The starting design is an antibody Fv directed at a DUF2171 domain-containing protein. All structures and binding outcomes described here are computational estimates, and none has been measured.

Target sequence: MAQAVQSSQIKEHMDVISSDGKKVGAVDHMEGASDIKLTRKDAPDGKHHLIPMAWVDHVDQKVHLNKAANDVTQQWRAA

Starting design: VH: EVQLVESGGNLVQPGGSLRLSCEVSGFTVSDYLMSWVRQAPGQGLEWLSIIVPLGGTAYAESVKDRFTISRPDSKNTLYLQMNSLRAEDTGTYFCARERTGGREYMDVWGQGTTVTVSS VL: DIQMTQSPSSLSASVGDRVTITCQASQDIEYYLNWYQQKPGKAPKLLIYGASSLYTGVSSKFSGSGSGTHFTLTISSLQPEDIATYYCQQGEDLPLSFGGGTKVEIK

Folding the sequences together gives this model.
């Protein structure tokens, strides 16, 4: 059985990497149990964005998503 | 040593233009969020504009379409182009660096440069 | 846009008094709240970031608390060098915004 990614693995300052290998942001903190809030510094528009835990494929030193960068930036929510 | 030095403040007539400069030393300007903040005489601080490392910009509604923030890569300098100036734009203009230390905050400020818009 | 309402707009207190300044946000800003000190003729100086974190080199007489929409800055024992205007600032969303300021004086 594949082990689900837990929100406790998501740490402040971790790079967030799309499925096509691009940095799309960095973790600010978890917003509740299900959303990752991204930093303003690493955003193209200087705003916080939210991405759901459901988009996380796996975590090592970085958060790796199951979506390509273009899809991430088109579908992420404003925080 | 980290330092920000503003210049270009002057007396100008309504409808005129000025360009403010913020010369940066001790860090690379494009690595940080950089803001302009102004203060009218005897009044509070008003955020005006930001440029982020990836190049995005934003403006306060009070200056949108009249002011332009920029940071040409070759100069390690932040600029604020101010057009269609009004009397209410009179004040001291500061540049500020935002730093991440868990959250974003303006940790380094310049000394300010004074703009007076008067006929 | 997020408005920051700061109170009082001015206060006068005696040397040694504990001073409390409050800041209210028009919507939840979590802990994205910073406090600055500005002395006459000078640039603002950061005191507190992230609602409660003391900036490096700042005296521990300053402390911040709060989250969500209500925040406080406390000066534990007011001294003549603390005469200044104090500003809160939200960093949650653009446009960034400051409170109106609190001018602190000694009686």
């Amino acid at each position: 059985m594949a082990q689900a990614v837990q929100s406790s693995q998501i740490k402040e300052h971790m790079d967030v990497i799309s499925s096509d290998g691009k940095k799309v942001g960095a973790v600010d903190h978890m917003e509740g149990a299900s959303d990752i809030k991204l930093t303003r510094k690493d955003a193209p528009d200087g705003k916080h964005h939210l991405i759901p835990m459901a988009w996380v494929d796996h975590v090592d030193q970085k958060v790796h998503l199951n979506k390509a960068a273009n899809d991430v930036t088109q579908q992420w929510r404003a925080a | 040593e980290v330092q920000l030095v503003e210049s270009g403040g002057n007396l100008v007539q309504p409808g005129g233009s000025l360009r403010l400069s913020c010369e940066v030393s001790g860090f690379t300007v494009s690595d940080y969020l950089m803001s302009w903040v102004r203060q009218a005489p005897g009044q509070g601080l008003e955020w005006l504009s930001i440029i982020v490392p990836l190049g995005g910009t934003a403006y306060a509604e009070s200056v949108k379409d009249r002011f332009t923030i920029s940071r040409p890569d070759s100069k390690n300098t932040l600029y604020l182009q101010m057009n269609s100036l009004r009397a209410e734009d009179t004040g001291t203009y500061f540049c500020a660096r935002e730093r991440t230390g868990g959250r974003e905050y303006m940790d380094v400020w310049g000394q300010g440069t004074t703009v007076t818009v008067s006929s | 846009d997020i408005q920051m309402t700061q109170s009082p707009s001015s206060l006068s207190a005696s040397v040694g008094d504990r001073v409390t300044i409050t800041c209210q946000a028009s919507q939840d800003i979590e802990y994205y709240l910073n406090w600055y000190q500005q002395k006459p003729g000078k640039a603002p100086k950061l005191l507190i970031y992230g609602a409660s974190s003391l900036y490096t080199g700042v005296s521990s007489k300053f402390s911040g608390s709060g989250s969500g929409t209500h925040f406080t800055l406390t000066i534990s024992s007011l001294q003549p060098e603390d005469i200044a205007t104090y500003y809160c600032q939200q960093g949650e969303d653009l446009p960034l915004s400051f409170g109106g300021g609190t001018k602190v004086e000694i009686k």

Residues are numbered sequentially along each chain rather than by an antibody convention. The heavy chain sits mainly against a target loop. Heavy-chain L33 rests on target K41, V52 on G46 and L54 on P44, while heavy-chain G56 and target P44 hydrogen-bond through their backbones. In CDR-H3, E98 forms a salt bridge with target R40, E104 lies against that arginine, and R103 pairs with target E12 and D28.

The light chain covers the neighbouring strands. Its E30 and E92 form salt bridges with target K37, its Y31 hydrogen-bonds to target H29, and its Y32 nestles among target D28, H29, K37 and H48. Light-chain L94 meets the target loop at G46 and K47.

Each step alters the best design so far, called the parent sequence.

## Step 1: Light-chain positions 32, 55 and 92

Carrying light-chain Y to S at position 32, Y to E at position 55 and E to Y at position 92, the binder is predicted to bind far worse than the parent sequence. No reliable complex emerges. Serine lacks the ring that Y32 spreads across the target, and tyrosine cannot keep the salt bridge from E92 to target K37. Either loss could matter, as could the change at Y55, although it has no stable contact. The parent sequence stands.

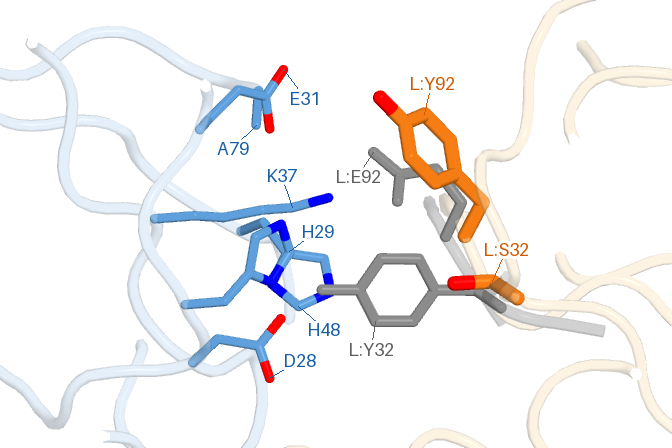
Light-chain Y to S at position 32 and E to Y at position 92, old side chains gray and new orange, with target residues including D28, H29 and K37 in blue. Only one of the repeated predictions is pictured each time, with dashes for its possible hydrogen bonds; the text counts only contacts that most of the models share.

## Step 2: Heavy-chain positions 100 and 103

For heavy-chain T to D at position 100 and R to S at position 103, the computed result is binding on a par with the parent sequence. Serine gives up the salt bridges to target E12 and D28. Aspartate settles against target K41, which threonine only grazes, but approaches the like-charged target D42. Either the arginine is dispensable here or gains offset losses. Neither change is kept.

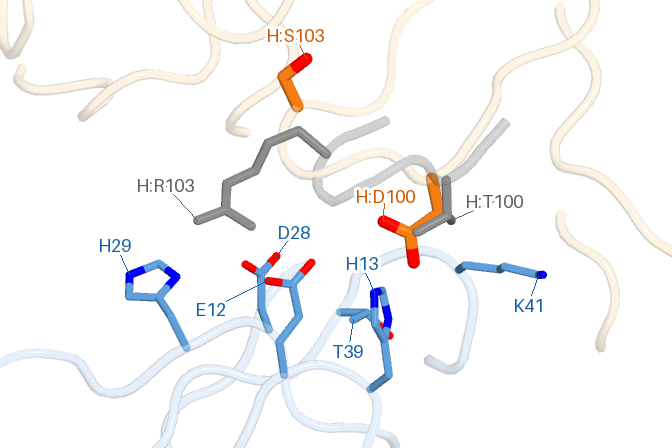
Heavy-chain T to D at position 100 and R to S at position 103, with target E12, D28 and K41.

## Step 3: Light-chain positions 94 and 96

In the variant with light-chain L to V at position 94 and L to R at position 96, predicted recognition of the target is far poorer. Its placement is uncertain. Valine may fall short of target G46 and K47, and arginine may be repelled by target R40, which L96 brushes. Both changes are dropped.

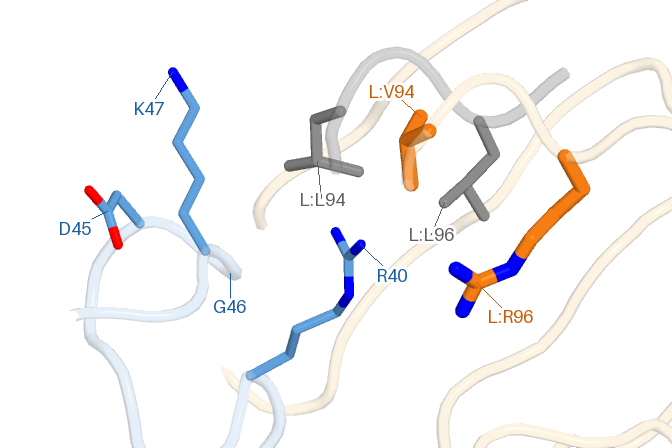
Light-chain L to V at position 94 and L to R at position 96, with target R40, G46 and K47.

## Step 4: Both CDR3 loops

With heavy-chain T to I at position 100 and R to I at position 103, plus light-chain G to A at position 91, the modelled hold on the target loosens. No dependable structure results. Isoleucine cannot replace the salt bridges of R103, and alanine adds a methyl group near target R40 and H48, where room may be limited. The parent sequence remains.

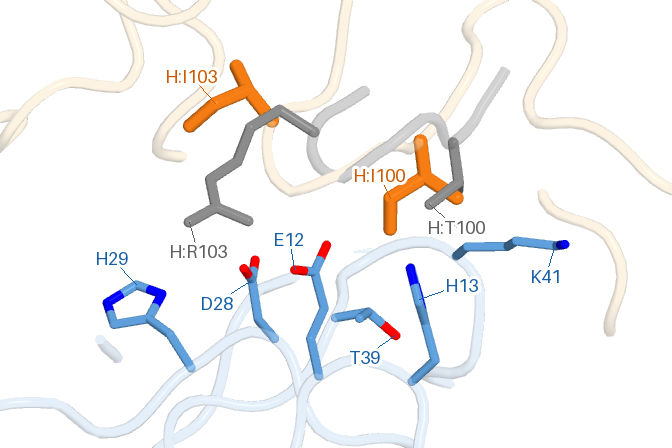
Heavy-chain T to I at position 100 and R to I at position 103, with target E12, D28 and K41.

## Step 5: A tyrosine in each chain

Our model estimates that heavy-chain Y to H at position 105 with light-chain Y to S at position 31 boosts binding. Serine loses the hydrogen bond to target H29, and neither residue at position 105 holds a steady contact. Elsewhere, heavy-chain P53 now meets target K41, and heavy-chain R103 leaves target E12 and lies against H29. These shifts do not clearly explain the gain. Both changes enter the parent sequence.

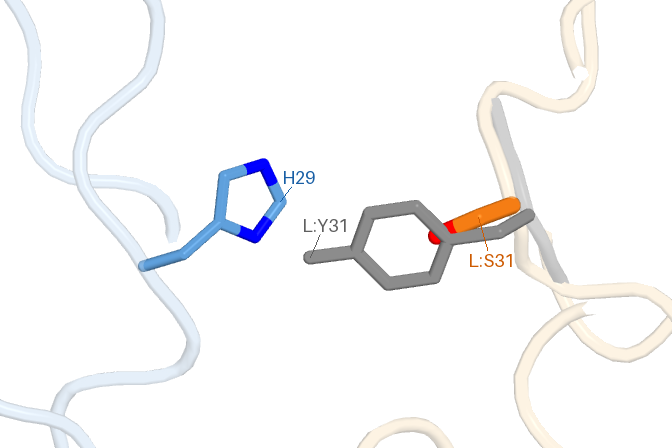
Light-chain Y to S at position 31, with target H29.

## Step 6: Heavy-chain positions 52 and 103

The variant with heavy-chain V to A at position 52 and R to P at position 103 is predicted to behave as a severely compromised binder. It cannot be placed with confidence. Alanine shortens a side chain that only skims target A43, P44 and G46. Proline removes the charge that pairs with target D28 and may distort CDR-H3. The variant is set aside.

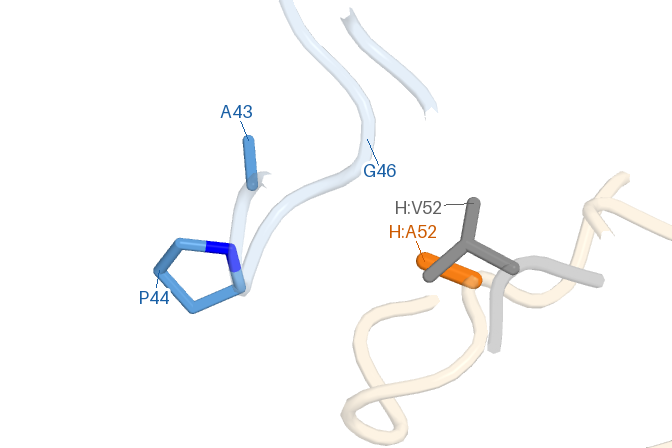
Heavy-chain V to A at position 52, with target A43, P44 and G46.

## Step 7: Charges in CDR-H3

Carrying heavy-chain R to S at position 103 and E to R at position 104, the binder is expected to bind far worse, and its pose is unresolved. In the parent sequence, E104 hydrogen-bonds to target H48 and the backbone of target R40. Since the same serine is tolerated in step 2, albeit in a different setting, a positive charge beside R40 is the likelier cause. Neither change is retained.

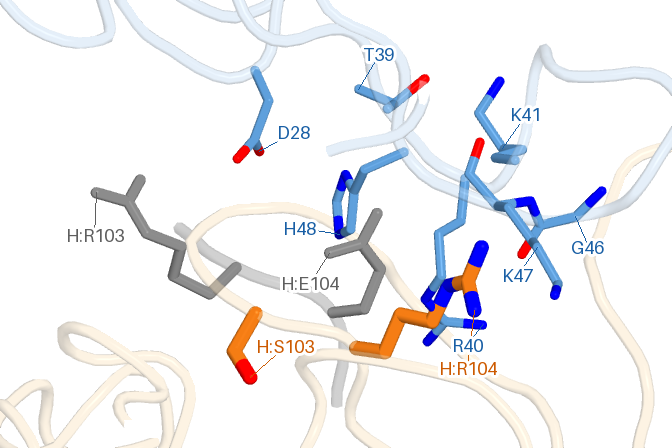
Heavy-chain R to S at position 103 and E to R at position 104, laid onto the earlier design's pose, with target D28, R40 and H48.

## Step 8: CDR-H2 and CDR-L3

For heavy-chain L to N at position 54 and G to Y at position 56, with light-chain L to Y at position 94, the computed result is a large loss of binding. No convincing complex forms. Polar asparagine may suit the ring of target P44 less well than leucine, and the tyrosines may crowd the target loop from P44 to K47. The parent sequence is unchanged.

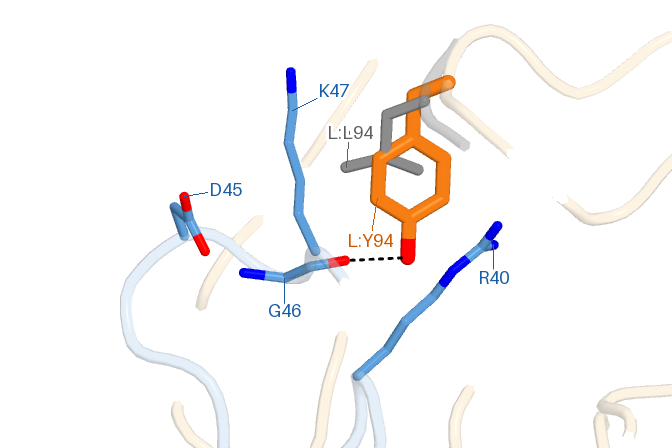
Light-chain L to Y at position 94, with target G46 and K47.

## Step 9: CDR-H2, CDR-L1 and CDR-L3

In the variant with heavy-chain L to V at position 54, light-chain E to K at position 30 and light-chain G to P at position 91, predicted recognition is far poorer. With no trustworthy pose, the clues come from the parent sequence. Lysine would turn attraction to target K37 into repulsion, proline could disturb the backbone hydrogen bond from G91 to target R40, and valine has less reach toward target P44. All are discarded.

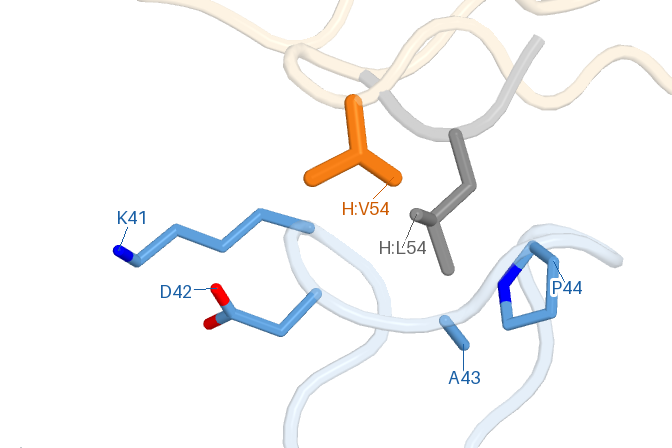
Heavy-chain L to V at position 54, with target A43 and P44.

## Step 10: Heavy-chain positions 52 and 104

With heavy-chain V to P at position 52 and E to D at position 104, the modelled hold on the target tightens. Proline rests on target G46, which valine scarcely reaches. Aspartate trades glutamate's hydrogen bonds for a salt bridge with target R40 and no longer sits close to the acidic target D28. Heavy-chain G56 also regains its backbone bond to target P44. Either change could supply the gain, and both are carried forward.

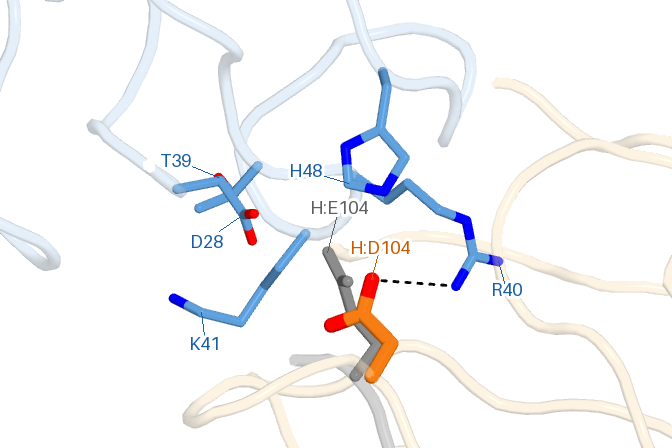
Heavy-chain E to D at position 104, with target D28, R40 and H48.

## Step 11: Light-chain positions 93 and 94

Our model estimates that light-chain D to E at position 93 with L to N at position 94 greatly diminishes binding. The complex is poorly defined. In the parent sequence, D93 only brushes target K47, whereas L94 lies against it. Leucine suits the hydrocarbon stem of lysine, so a polar replacement plausibly costs that packing. The parent sequence stands.

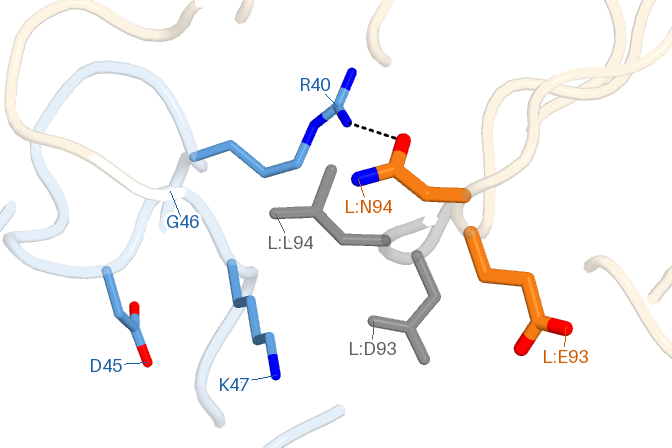
Light-chain D to E at position 93 and L to N at position 94, with target G46 and K47.

## Step 12: Heavy-chain positions 33, 100 and 101

The variant with heavy-chain L to D at position 33, T to K at position 100 and G to L at position 101 is predicted to be a much weaker binder, with no settled pose. Aspartate removes the nonpolar surface lying against target R40 and K41, lysine brings a like charge toward K41, and leucine adds bulk near target E12 and H13. Any of these could contribute, and none is kept.

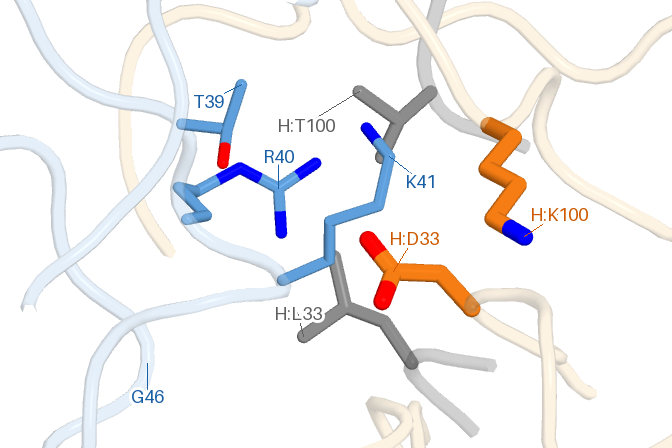
Heavy-chain L to D at position 33 and T to K at position 100, with target T39, R40 and K41.

## Step 13: Heavy-chain position 56 and light-chain position 94

Carrying heavy-chain G to N at position 56 and light-chain L to I at position 94, the binder is predicted to bind far worse. Yet asparagine keeps the backbone bond to target P44 and adds side-chain contact, while isoleucine reaches target G46 as well as K47. The contacts do not explain the loss, a reminder that touching more of the target need not mean fitting it better. Both changes are dropped.

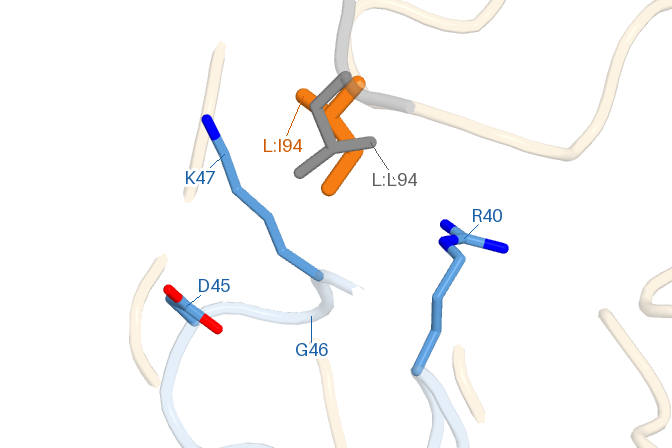
Light-chain L to I at position 94, with target G46 and K47.

## Step 14: CDR-H3 and CDR-L1

For heavy-chain G to F at position 101 and R to L at position 103, with light-chain E to N at position 30, the computed result is a steep loss of binding. No pose is reliable. Asparagine would ease repulsion from target E31 but forfeit the salt bridge to target K37. The hydrophobic replacements may also suit the polar target E12, H13 and H29 poorly. The parent sequence remains.

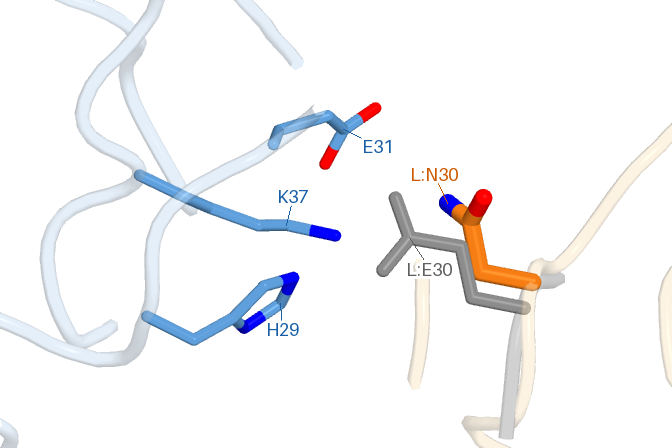
Light-chain E to N at position 30, with target H29, E31 and K37.

## Step 15: Heavy-chain positions 100, 101 and 104

In the variant with heavy-chain T to E at position 100, G to N at position 101 and D to E at position 104, predicted recognition is better. E100 keeps threonine's packing against target T39 and K41 and adds a salt bridge to K41, which the shorter aspartate of step 2 does not make. N101, like glycine, only grazes target E12 and H13. The restored E104 exchanges its salt bridge for hydrogen bonds to target H48 and the R40 backbone, and the backbones of light-chain G91 and E92 bond to R40 and H48 respectively. The new pairing with K41 is a plausible contributor, though it is not tested alone. All three changes join the parent sequence.

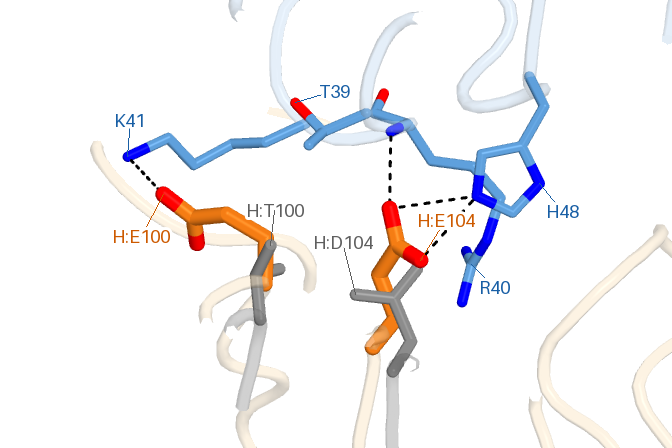
Heavy-chain T to E at position 100 and D to E at position 104, with target R40, K41 and H48.

## Step 16: Heavy-chain positions 103 and 104

With heavy-chain R to K at position 103 and E to I at position 104, the modelled hold loosens sharply. Lysine keeps the charge but loses arginine's contacts with target D28 and H29. Isoleucine still lies against target R40, but its side chain cannot hydrogen-bond. Heavy-chain E100 also loses its salt bridge to target K41, suggesting that the disturbance spreads along CDR-H3. The variant is set aside.

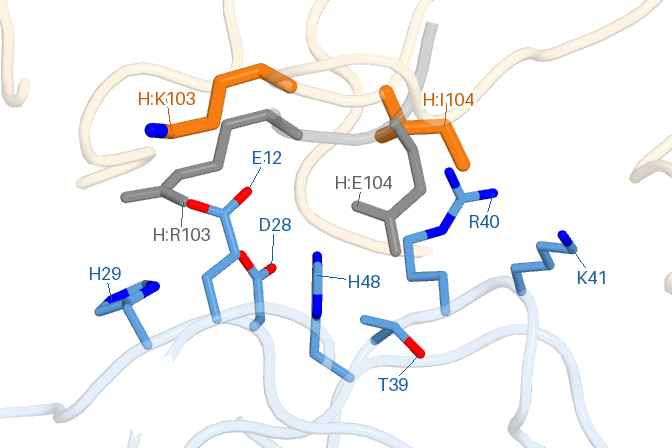
Heavy-chain R to K at position 103 and E to I at position 104, with target D28, H29, R40 and H48.

## Step 17: Heavy-chain position 103 and light-chain position 32

Our model estimates that heavy-chain R to S at position 103 with light-chain Y to T at position 32 greatly diminishes binding. Both old residues engage target D28 and H29, and the tyrosine also covers target K37 and H48. Neither replacement makes a lasting contact. Taken with steps 1 and 2, this points to the lost ring, although the arginine may matter more in this setting. Neither change is kept.

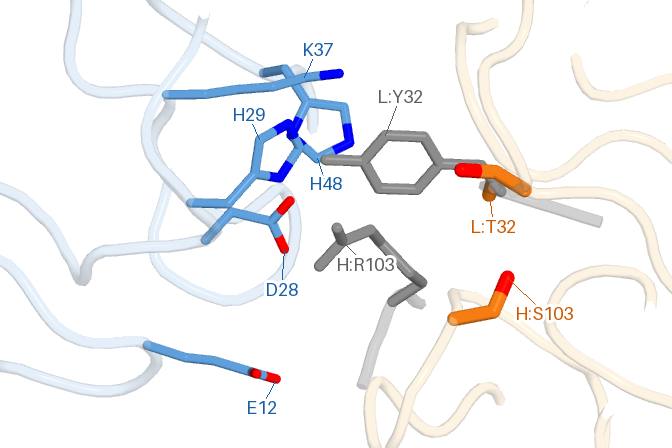
Heavy-chain R to S at position 103 and light-chain Y to T at position 32, with target D28, H29, K37 and H48.

## The resulting design and what the target favors

The best design is that of step 15, predicted to bind far better than the start and with a confidently modelled interface. Its new residues are heavy-chain P52, E100, N101 and H105, and light-chain S31.

Final design: VH: EVQLVESGGNLVQPGGSLRLSCEVSGFTVSDYLMSWVRQAPGQGLEWLSIIPPLGGTAYAESVKDRFTISRPDSKNTLYLQMNSLRAEDTGTYFCARERENGREHMDVWGQGTTVTVSS VL: DIQMTQSPSSLSASVGDRVTITCQASQDIESYLNWYQQKPGKAPKLLIYGASSLYTGVSSKFSGSGSGTHFTLTISSLQPEDIATYYCQQGEDLPLSFGGGTKVEIK

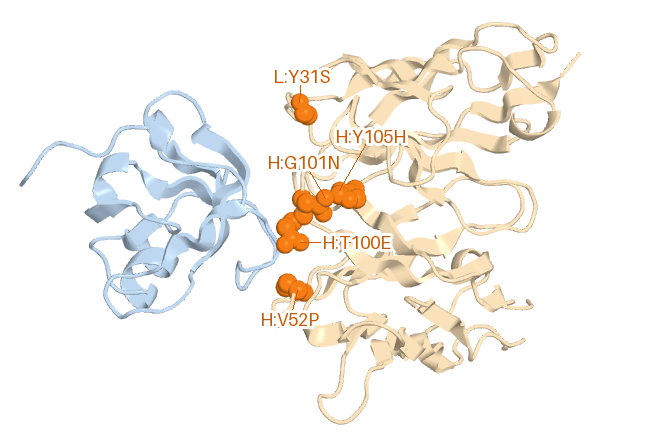
The whole final complex, target pale blue and binder pale orange, with side chains that differ from the start as orange spheres.

The predictions favor acidic side chains facing the target's basic ones: heavy-chain E98 at target R40, heavy-chain E100 at target K41, and light-chain E30 and E92 at target K37. Heavy-chain position 104 accepts either E or D beside R40. Around target D28 and H29, they favor the aromatic ring and hydroxyl of light-chain Y32, supported by heavy-chain R103, although one variant loses that arginine without a net cost.

Along the target loop from R40 to K47, the favored packing residues are nonpolar: heavy-chain L33, P52 and L54, and light-chain L94. Glycine remains at heavy-chain position 56 and light-chain position 91, where the backbone makes the bonds.

Because every step combines changes, these preferences are inferences. The predictions argue against new positive charges near target K37, R40 or K41, a small residue in place of light-chain Y32, large hydrophobic residues at heavy-chain positions 100 to 104, and replacement of light-chain L94, even by a close relative.